Side-chain swaps in a minibinder against a HIT domain-containing protein

The target is a HIT domain-containing protein with this sequence: MDYEQLKIKSYKHWDLYLHENQCYLGRVFLLLKNETGVEDFLAIEGEARDEFFRIGIDVKIALKTLFQPDKMNYAALSNTSPAIHVHIVPRYQDEREFAGVLFKDTRWGSNYAPYDRSFELEESVLFKIRDALKEQL

The starting minibinder: MEKEIDISDLTREEIMEILKDEEEKYLKAIEAFFKLDPDIFQVQSNGSNTVLQLYEKDGKKYLKIVELSDVEEQ

Backbone model:
Amino acid sequence: MDYEQLKIKSYKHWDLYLHENQCYLGRVFLLLKNETGVEDFLAIEGEARDEFFRIGIDVKIALKTLFQPDKMNYAALSNTSPAIHVHIVPRYQDEREFAGVLFKDTRWGSNYAPYDRSFELEESVLFKIRDALKEQL
Amino acid sequence: MEKEIDISDLTREEIMEILKDEEEKYLKAIEAFFKLDPDIFQVQSNGSNTVLQLYEKDGKKYLKIVELSDVEEQ
Repeated sequence: MDYEQLKIKSYKHWDLYLHENQCYLGRVFLLLKNETGVEDFLAIEGEARDEFFRIGIDVKIALKTLFQPDKMNYAALSNTSPAIHVHIVPRYQDEREFAGVLFKDTRWGSNYAPYDRSFELEESVLFKIRDALKEQL
Repeated sequence: MEKEIDISDLTREEIMEILKDEEEKYLKAIEAFFKLDPDIFQVQSNGSNTVLQLYEKDGKKYLKIVELSDVEEQ
């Protein structure tokens, strides 16, 4: 699947995407529009940095409204490509139901990684999660 | 396992002293952690084999520096 089909919103400096693997219901990532050649998350400054904070807060609120996660994880790891990205991973102590599907955080109590790469979800459900997030943002 | 450090009541300068060798670049991660108020914020500097973990546990905030392989294997 082309991840561009899972774009939730385009901002001035970042694009927000639903992650294709939803073993953590509502997992998204932010991708920096690398118009300045910055290749390290820790080197981001100015408007792009300020916008990241605003988006990060807005996404946290949206996820809490939609799915009531018990914890929120952010991860800026393995940024060795020219495209900087940040994962936003909601975590759940108990199961959640959305669009007729039951989601369970099988790693509750541990780091989100390594996540279940074998998790599969119908595209129609994936698009419903994307669209719910679009409506909140 | 690296020892976690309670930073709940530390000033910016005190946290910088703990992070001596990489302090300037990690300040942005610390700022993000306090602004976003997440349960866990993990960040890797590009090309580094280490990860800064910032997290909340039992109402207190901590930092810990771990190897990248330790994070990816969990």

All structures and outcomes here are computed rather than measured, with each effect judged by comparing predicted interfaces.

The first variant, P38F/F41Y, was predicted to be very harmful relative to the starting design, which served as the reference. The binder's loop residue P38 had rested against target Y74, and F41, on its first strand, against target F41 and Y74. After the swaps, the binder could not be placed reliably. A bulky ring replacing proline or a hydroxyl entering a nonpolar site could each have been responsible.

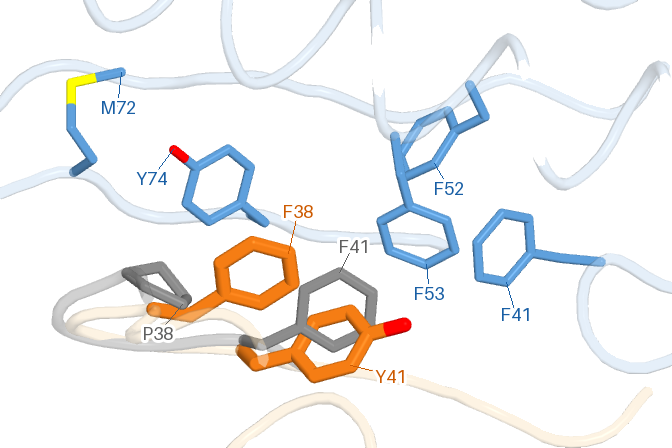
P38F/F41Y near target F41, F52, F53, M72 and Y74, with old side chains gray, new ones orange and target residues blue. Each close-up shows one of several predicted models, with close polar atoms joined by dashes; a bond that most other predictions lack is treated as absent in the text.

With K35E, computed binding went down. Both side chains lay against target F53 from the binder's second helix, but other contacts disappeared: the salt bridge from binder K28 to target E45, and backbone hydrogen bonds from binder D37 and I40 to target K60 and M72. The charge reversal may have nudged the helix and the segment after it.

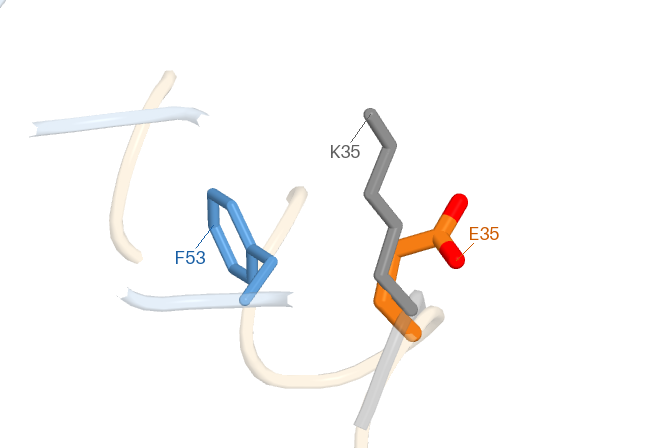
K35E beside target F53.

F41K came out far behind in the prediction, with no dependable binding pose. This swap isolated the binder's F41, showing that changing it alone could undo the modelled interface. Lysine probably failed because it put a charge where a nonpolar ring had met target F41 and Y74.

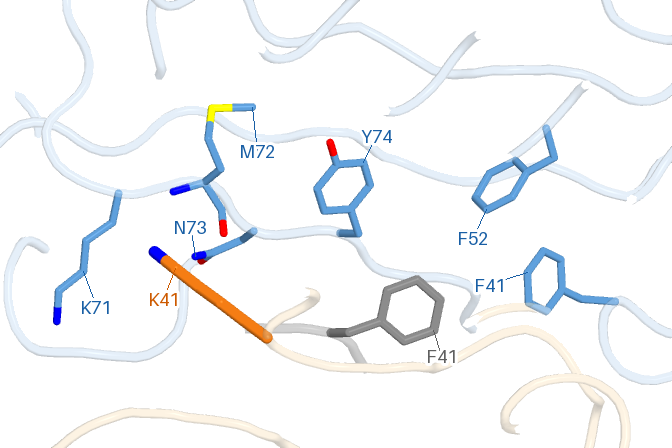
F41K laid onto the earlier design's pose, near target F41, F52 and Y74.

The modelled interface deteriorated with E31M. On the second helix, the glutamate had formed a salt bridge with target R49 and leaned on target F53, whereas methionine held no lasting contact. New contacts from binder Q44 and L68 to target N79 apparently did not make up for the lost charge pair.

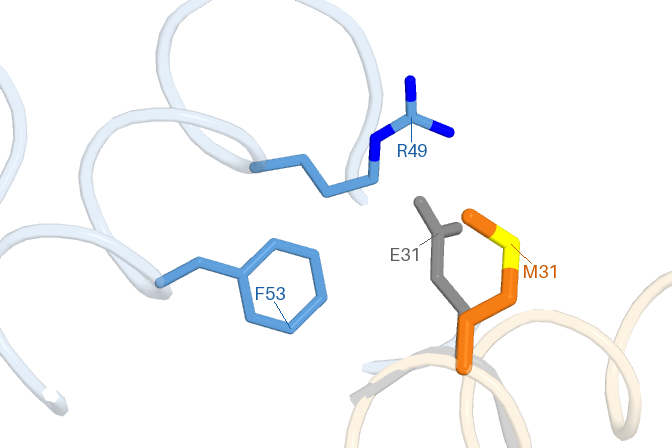
E31M with target R49 and F53.

V43W/Q74L was predicted to be highly harmful. The binder's V43, on the first strand, had fitted against target F41 and L42, while its terminal Q74 had no stable contact. The variant's position on the target was uncertain. Crowding by tryptophan seemed the likelier cause, although the swaps were not separated.

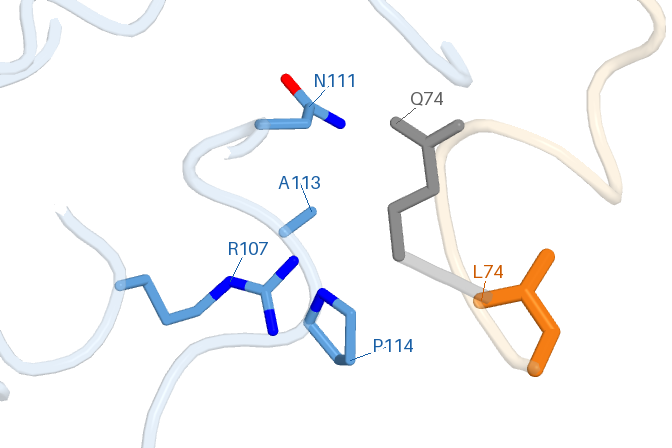
Q74L laid onto the earlier design's pose, near target R107, N111, A113 and P114.

K25V/D39M came out behind in the prediction. The binder's helical K25 had touched target L42. Its D39, just before the first strand, had lain against target K71 and hydrogen-bonded to the backbone of target M72 through both main chain and side chain. Methionine could not supply that side-chain bond, but with two swaps and no trustworthy pose, the cause stayed open.

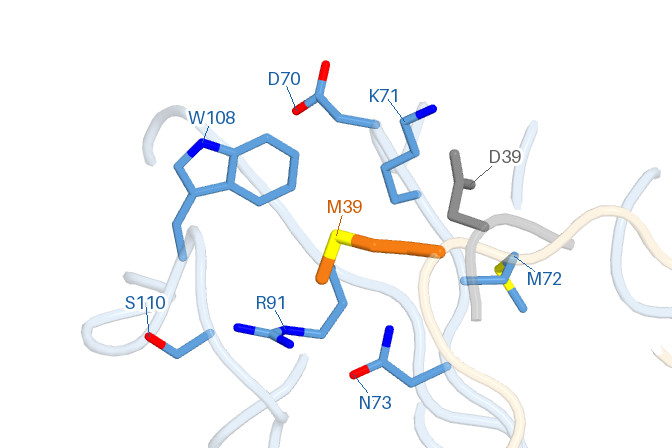
D39M near target D70, K71, M72 and N73.

Computed binding fell sharply with L36A/F41L, and the model found no convincing placement. At the end of the second helix, binder L36 had nestled among target F52, F53, G56, I57 and Y74. Alanine would fill little of that space, and leucine at binder position 41 lacked the flat ring that had met the target's aromatics. Either loss of nonpolar surface could have mattered.

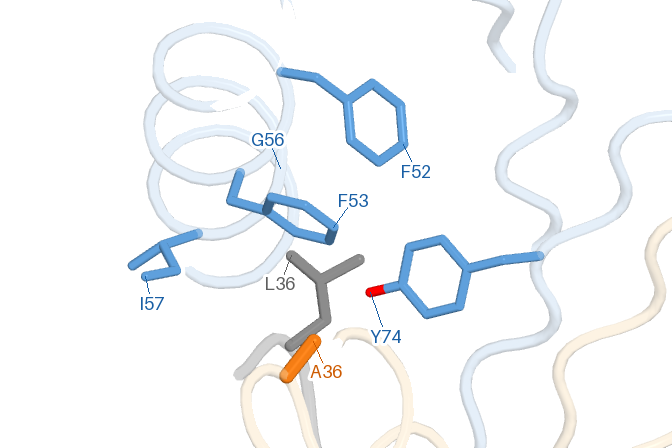
L36A among target F52, F53, G56, I57 and Y74.

K25R/L36F was predicted to be harmless, though no real gain. Arginine still touched target L42, and phenylalanine kept the leucine's neighbours and its backbone bond to target K60, suggesting room for a larger hydrophobic group. Binder K28 and K35 gained packing on target I44 and I57, while binder D37 and I40 lost backbone bonds to target K60 and M72. The starting design remained the reference.

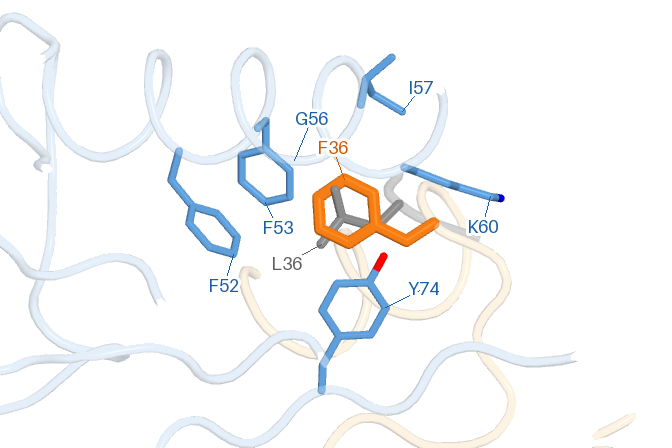
L36F among target F52, F53, G56, I57, K60 and Y74.

For K28R/E31Q, the modelled interface deteriorated. Like the lysine before it, binder R28 bonded to the backbone of target L42 and I44 and paired with target E45, but it also brought its positive charge close to target R49. Meanwhile, neutral Q31 only grazed target R49 and F53. Repulsion and the lost salt bridge could both have contributed, the latter echoing E31M.

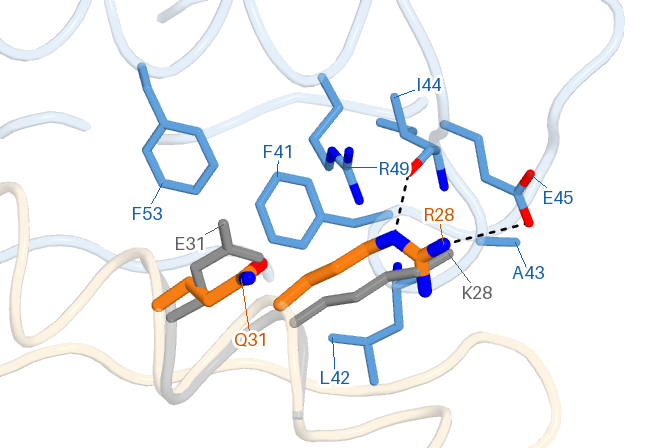
K28R/E31Q near target L42, I44, E45, R49 and F53.

D39K was predicted to be harmful and left the pose in doubt. Like methionine earlier, lysine could not reproduce the aspartate's side-chain hydrogen bond to the backbone of target M72, a plausible shared explanation. It may also have been repelled by target K71.

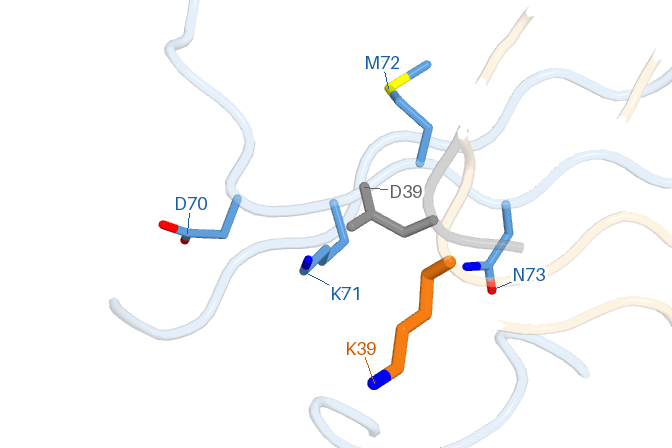
D39K near target D70, K71, M72 and N73.

V43F/E73I came out well behind in the prediction, without a credible pose. The binder's tail residue E73 had made no consistent contact, so suspicion fell on the ring replacing valine against target F41 and L42. Both aromatic replacements of V43 pointed to a tight site, though each came with a tail swap.

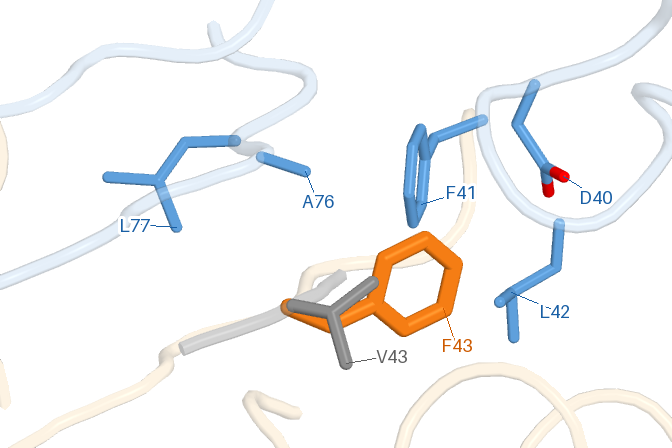
V43F near target D40, F41, L42, A76 and L77.

With Q53N, computed binding went up greatly, and this variant became the reference. Neither glutamine nor the shorter asparagine at this position on the binder's second strand touched the target steadily, so direct contacts did not explain the gain. An indirect effect on the binder's shape was possible. In the new model, binder E73 reached the target and binder K25 formed a salt bridge with target D40.

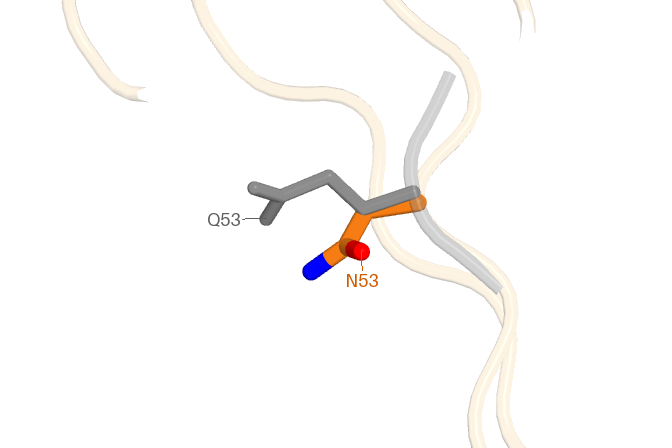
Q53N, with no target residue close enough to be drawn.

Against this new reference, I40N/S45E left computed binding about level and was not kept. Binder N40 lost the isoleucine's packing on target N73 but retained the backbone bonds to target M72 and Y74, which need no particular side chain. In the binder's loop, E45 replaced serine's hydrogen bond to target D40 with a close approach of like charges. Binder K25 also lost its bridge to target D40, and binder L36 its contact with target F53. These losses did not explain the even result.

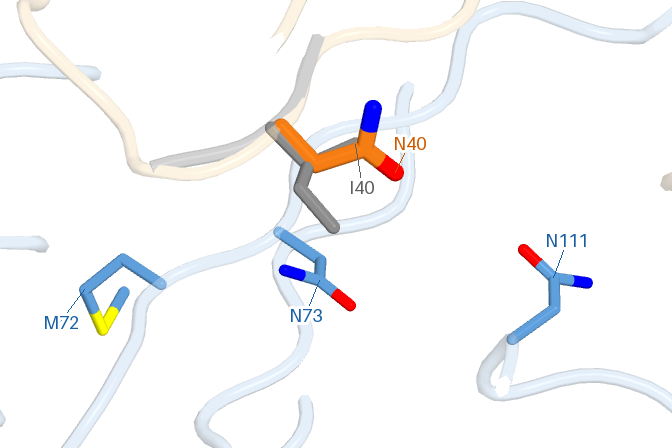
I40N near target M72, N73 and N111.

N46A/E73D was predicted to be harmful. The binder's loop residue N46 had bonded to the backbone of target E39 and packed on target E39 and D40; alanine kept only the D40 contact. In the tail, E73 had formed salt bridges with target R27 and R117, hydrogen-bonded to target Y112 and packed on target Y112 and Y115. The shorter D73 kept the R117 bridge, lay along target A113, P114 and Y115, and bonded to the Y115 backbone. Both swaps gave up polar contacts, so this variant could not say which mattered.

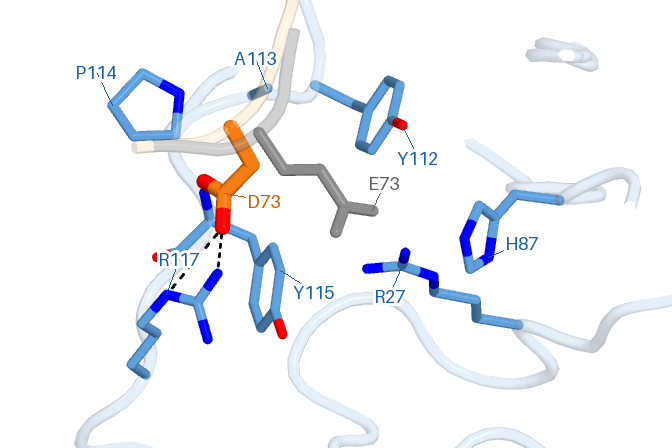
E73D near target R27, Y112, A113, P114, Y115 and R117.

Computed binding went down with D37G/E73Q. Binder D37, just after the second helix, had made a backbone bond to target K60, which glycine hardly reached. Uncharged Q73 lost both salt bridges and only brushed target L77, N79, A113 and R117. A floppier loop, a released tail or both could have accounted for the decline.

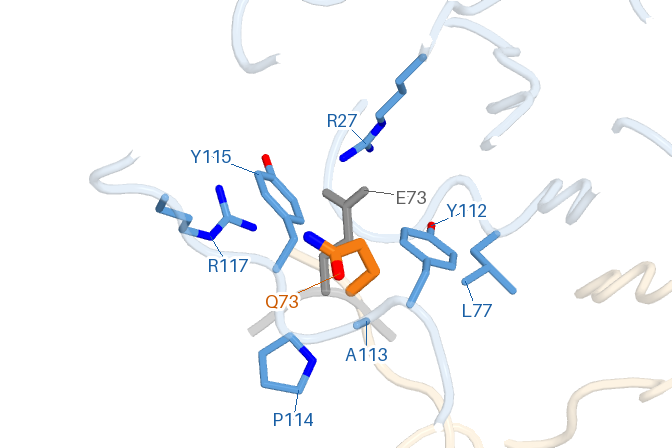
E73Q near target R27, L77, A113 and R117.

E31D/N46P came out behind in the prediction. Binder D31 preserved the salt bridge with target R49. Binder P46 touched target D40 and S78 but lost the bond to target E39, and binder V43 slipped off target F41. Proline lacks asparagine's hydrogen-bond donors and constrains the backbone, making it the more plausible cause, though the shorter acid was not tested alone.

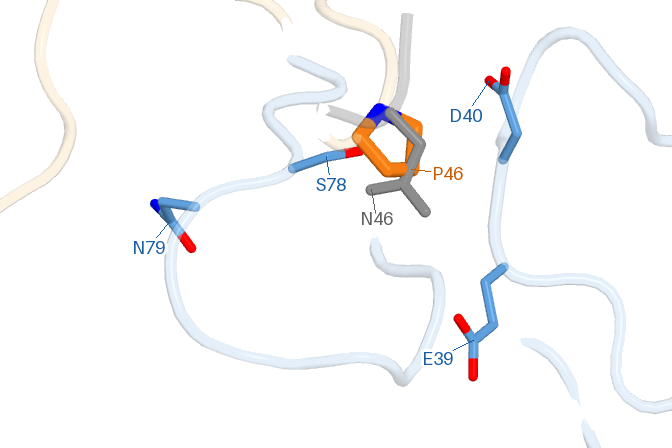
N46P near target E39, D40, S78 and N79.

K3E made essentially no difference to the prediction and was not carried forward. Near the binder's N terminus, neither residue held a contact with the target. The bridge from binder K25 to target D40 vanished, suggesting that it was dispensable.

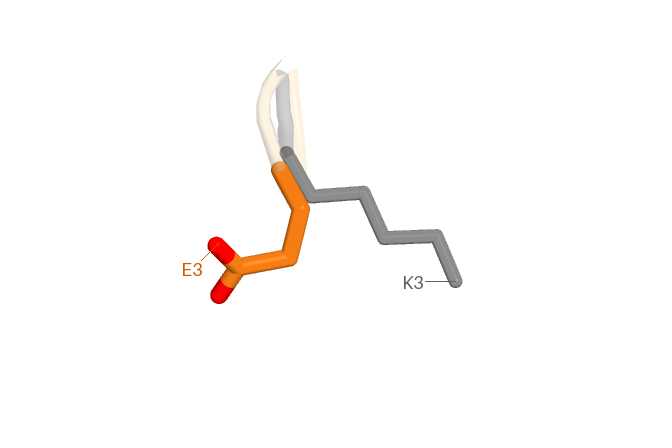
K3E, with no target residue near enough to be drawn.

With Y26W/E73D, the modelled interface improved, and both swaps were kept. On the binder's second helix, tryptophan packed against target L42 as tyrosine had, perhaps covering it better with its larger ring. Binder D73 again traded target R27 and Y112 for the A113 to Y115 stretch while holding R117, and binder N46 gained a backbone bond to target D40. Since E73D had also appeared in a losing variant, N46A now looked the likelier liability there, but neither swap here could be credited alone.

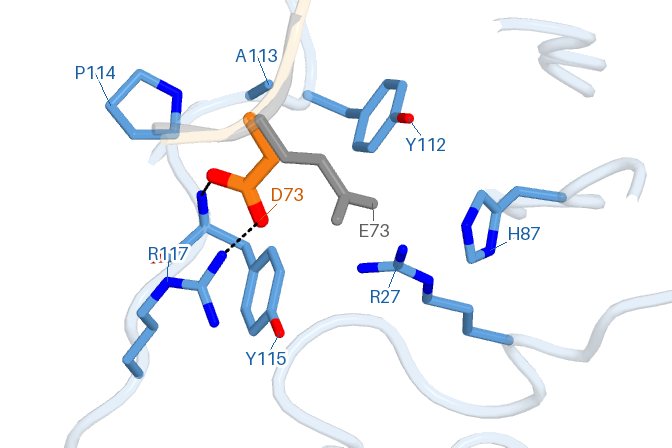
E73D beside target R27, Y112, A113, P114, Y115 and R117.

The best design overall was Y26W/Q53N/E73D, which had a confidently modelled interface and came out far ahead of the start in the prediction. Its sequence: MEKEIDISDLTREEIMEILKDEEEKWLKAIEAFFKLDPDIFQVQSNGSNTVLNLYEKDGKKYLKIVELSDVEDQ

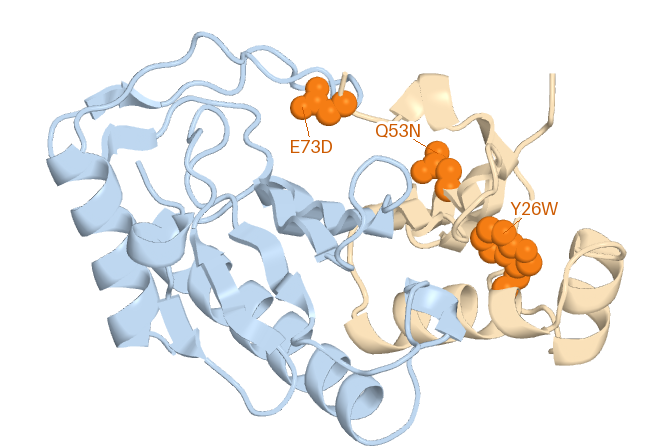
The final complex, target pale blue and binder pale orange, with the Y26W, Q53N and E73D side chains as orange spheres.

For this target, the predictions favored a binder whose residues 39 to 44 paired backbone to backbone with target M72, Y74 and A76, beside a helix covering target L42 and F53. The nonpolar core appeared to want phenylalanine at binder 41, compact valine at 43, and leucine or phenylalanine at 36, with an aromatic at 26 against target L42. Around it, the favored binder residues were lysines at 28 and 35, an acid at 31 for target R49, aspartate at 39 for the target M72 backbone, asparagine at 46 by target D40, and an acid at 73 for target R117. Asparagine at binder 53 gave the largest predicted gain without a steady contact of its own.

The predictions argued against a positive charge at binder 39 or 41, a negative one at 35, and loss of the acid at 31. On the weaker evidence of paired swaps, they also disfavored large rings at 38 or 43, tyrosine or leucine at 41, alanine at 36, glycine at 37, arginine at 28, and alanine or proline at 46.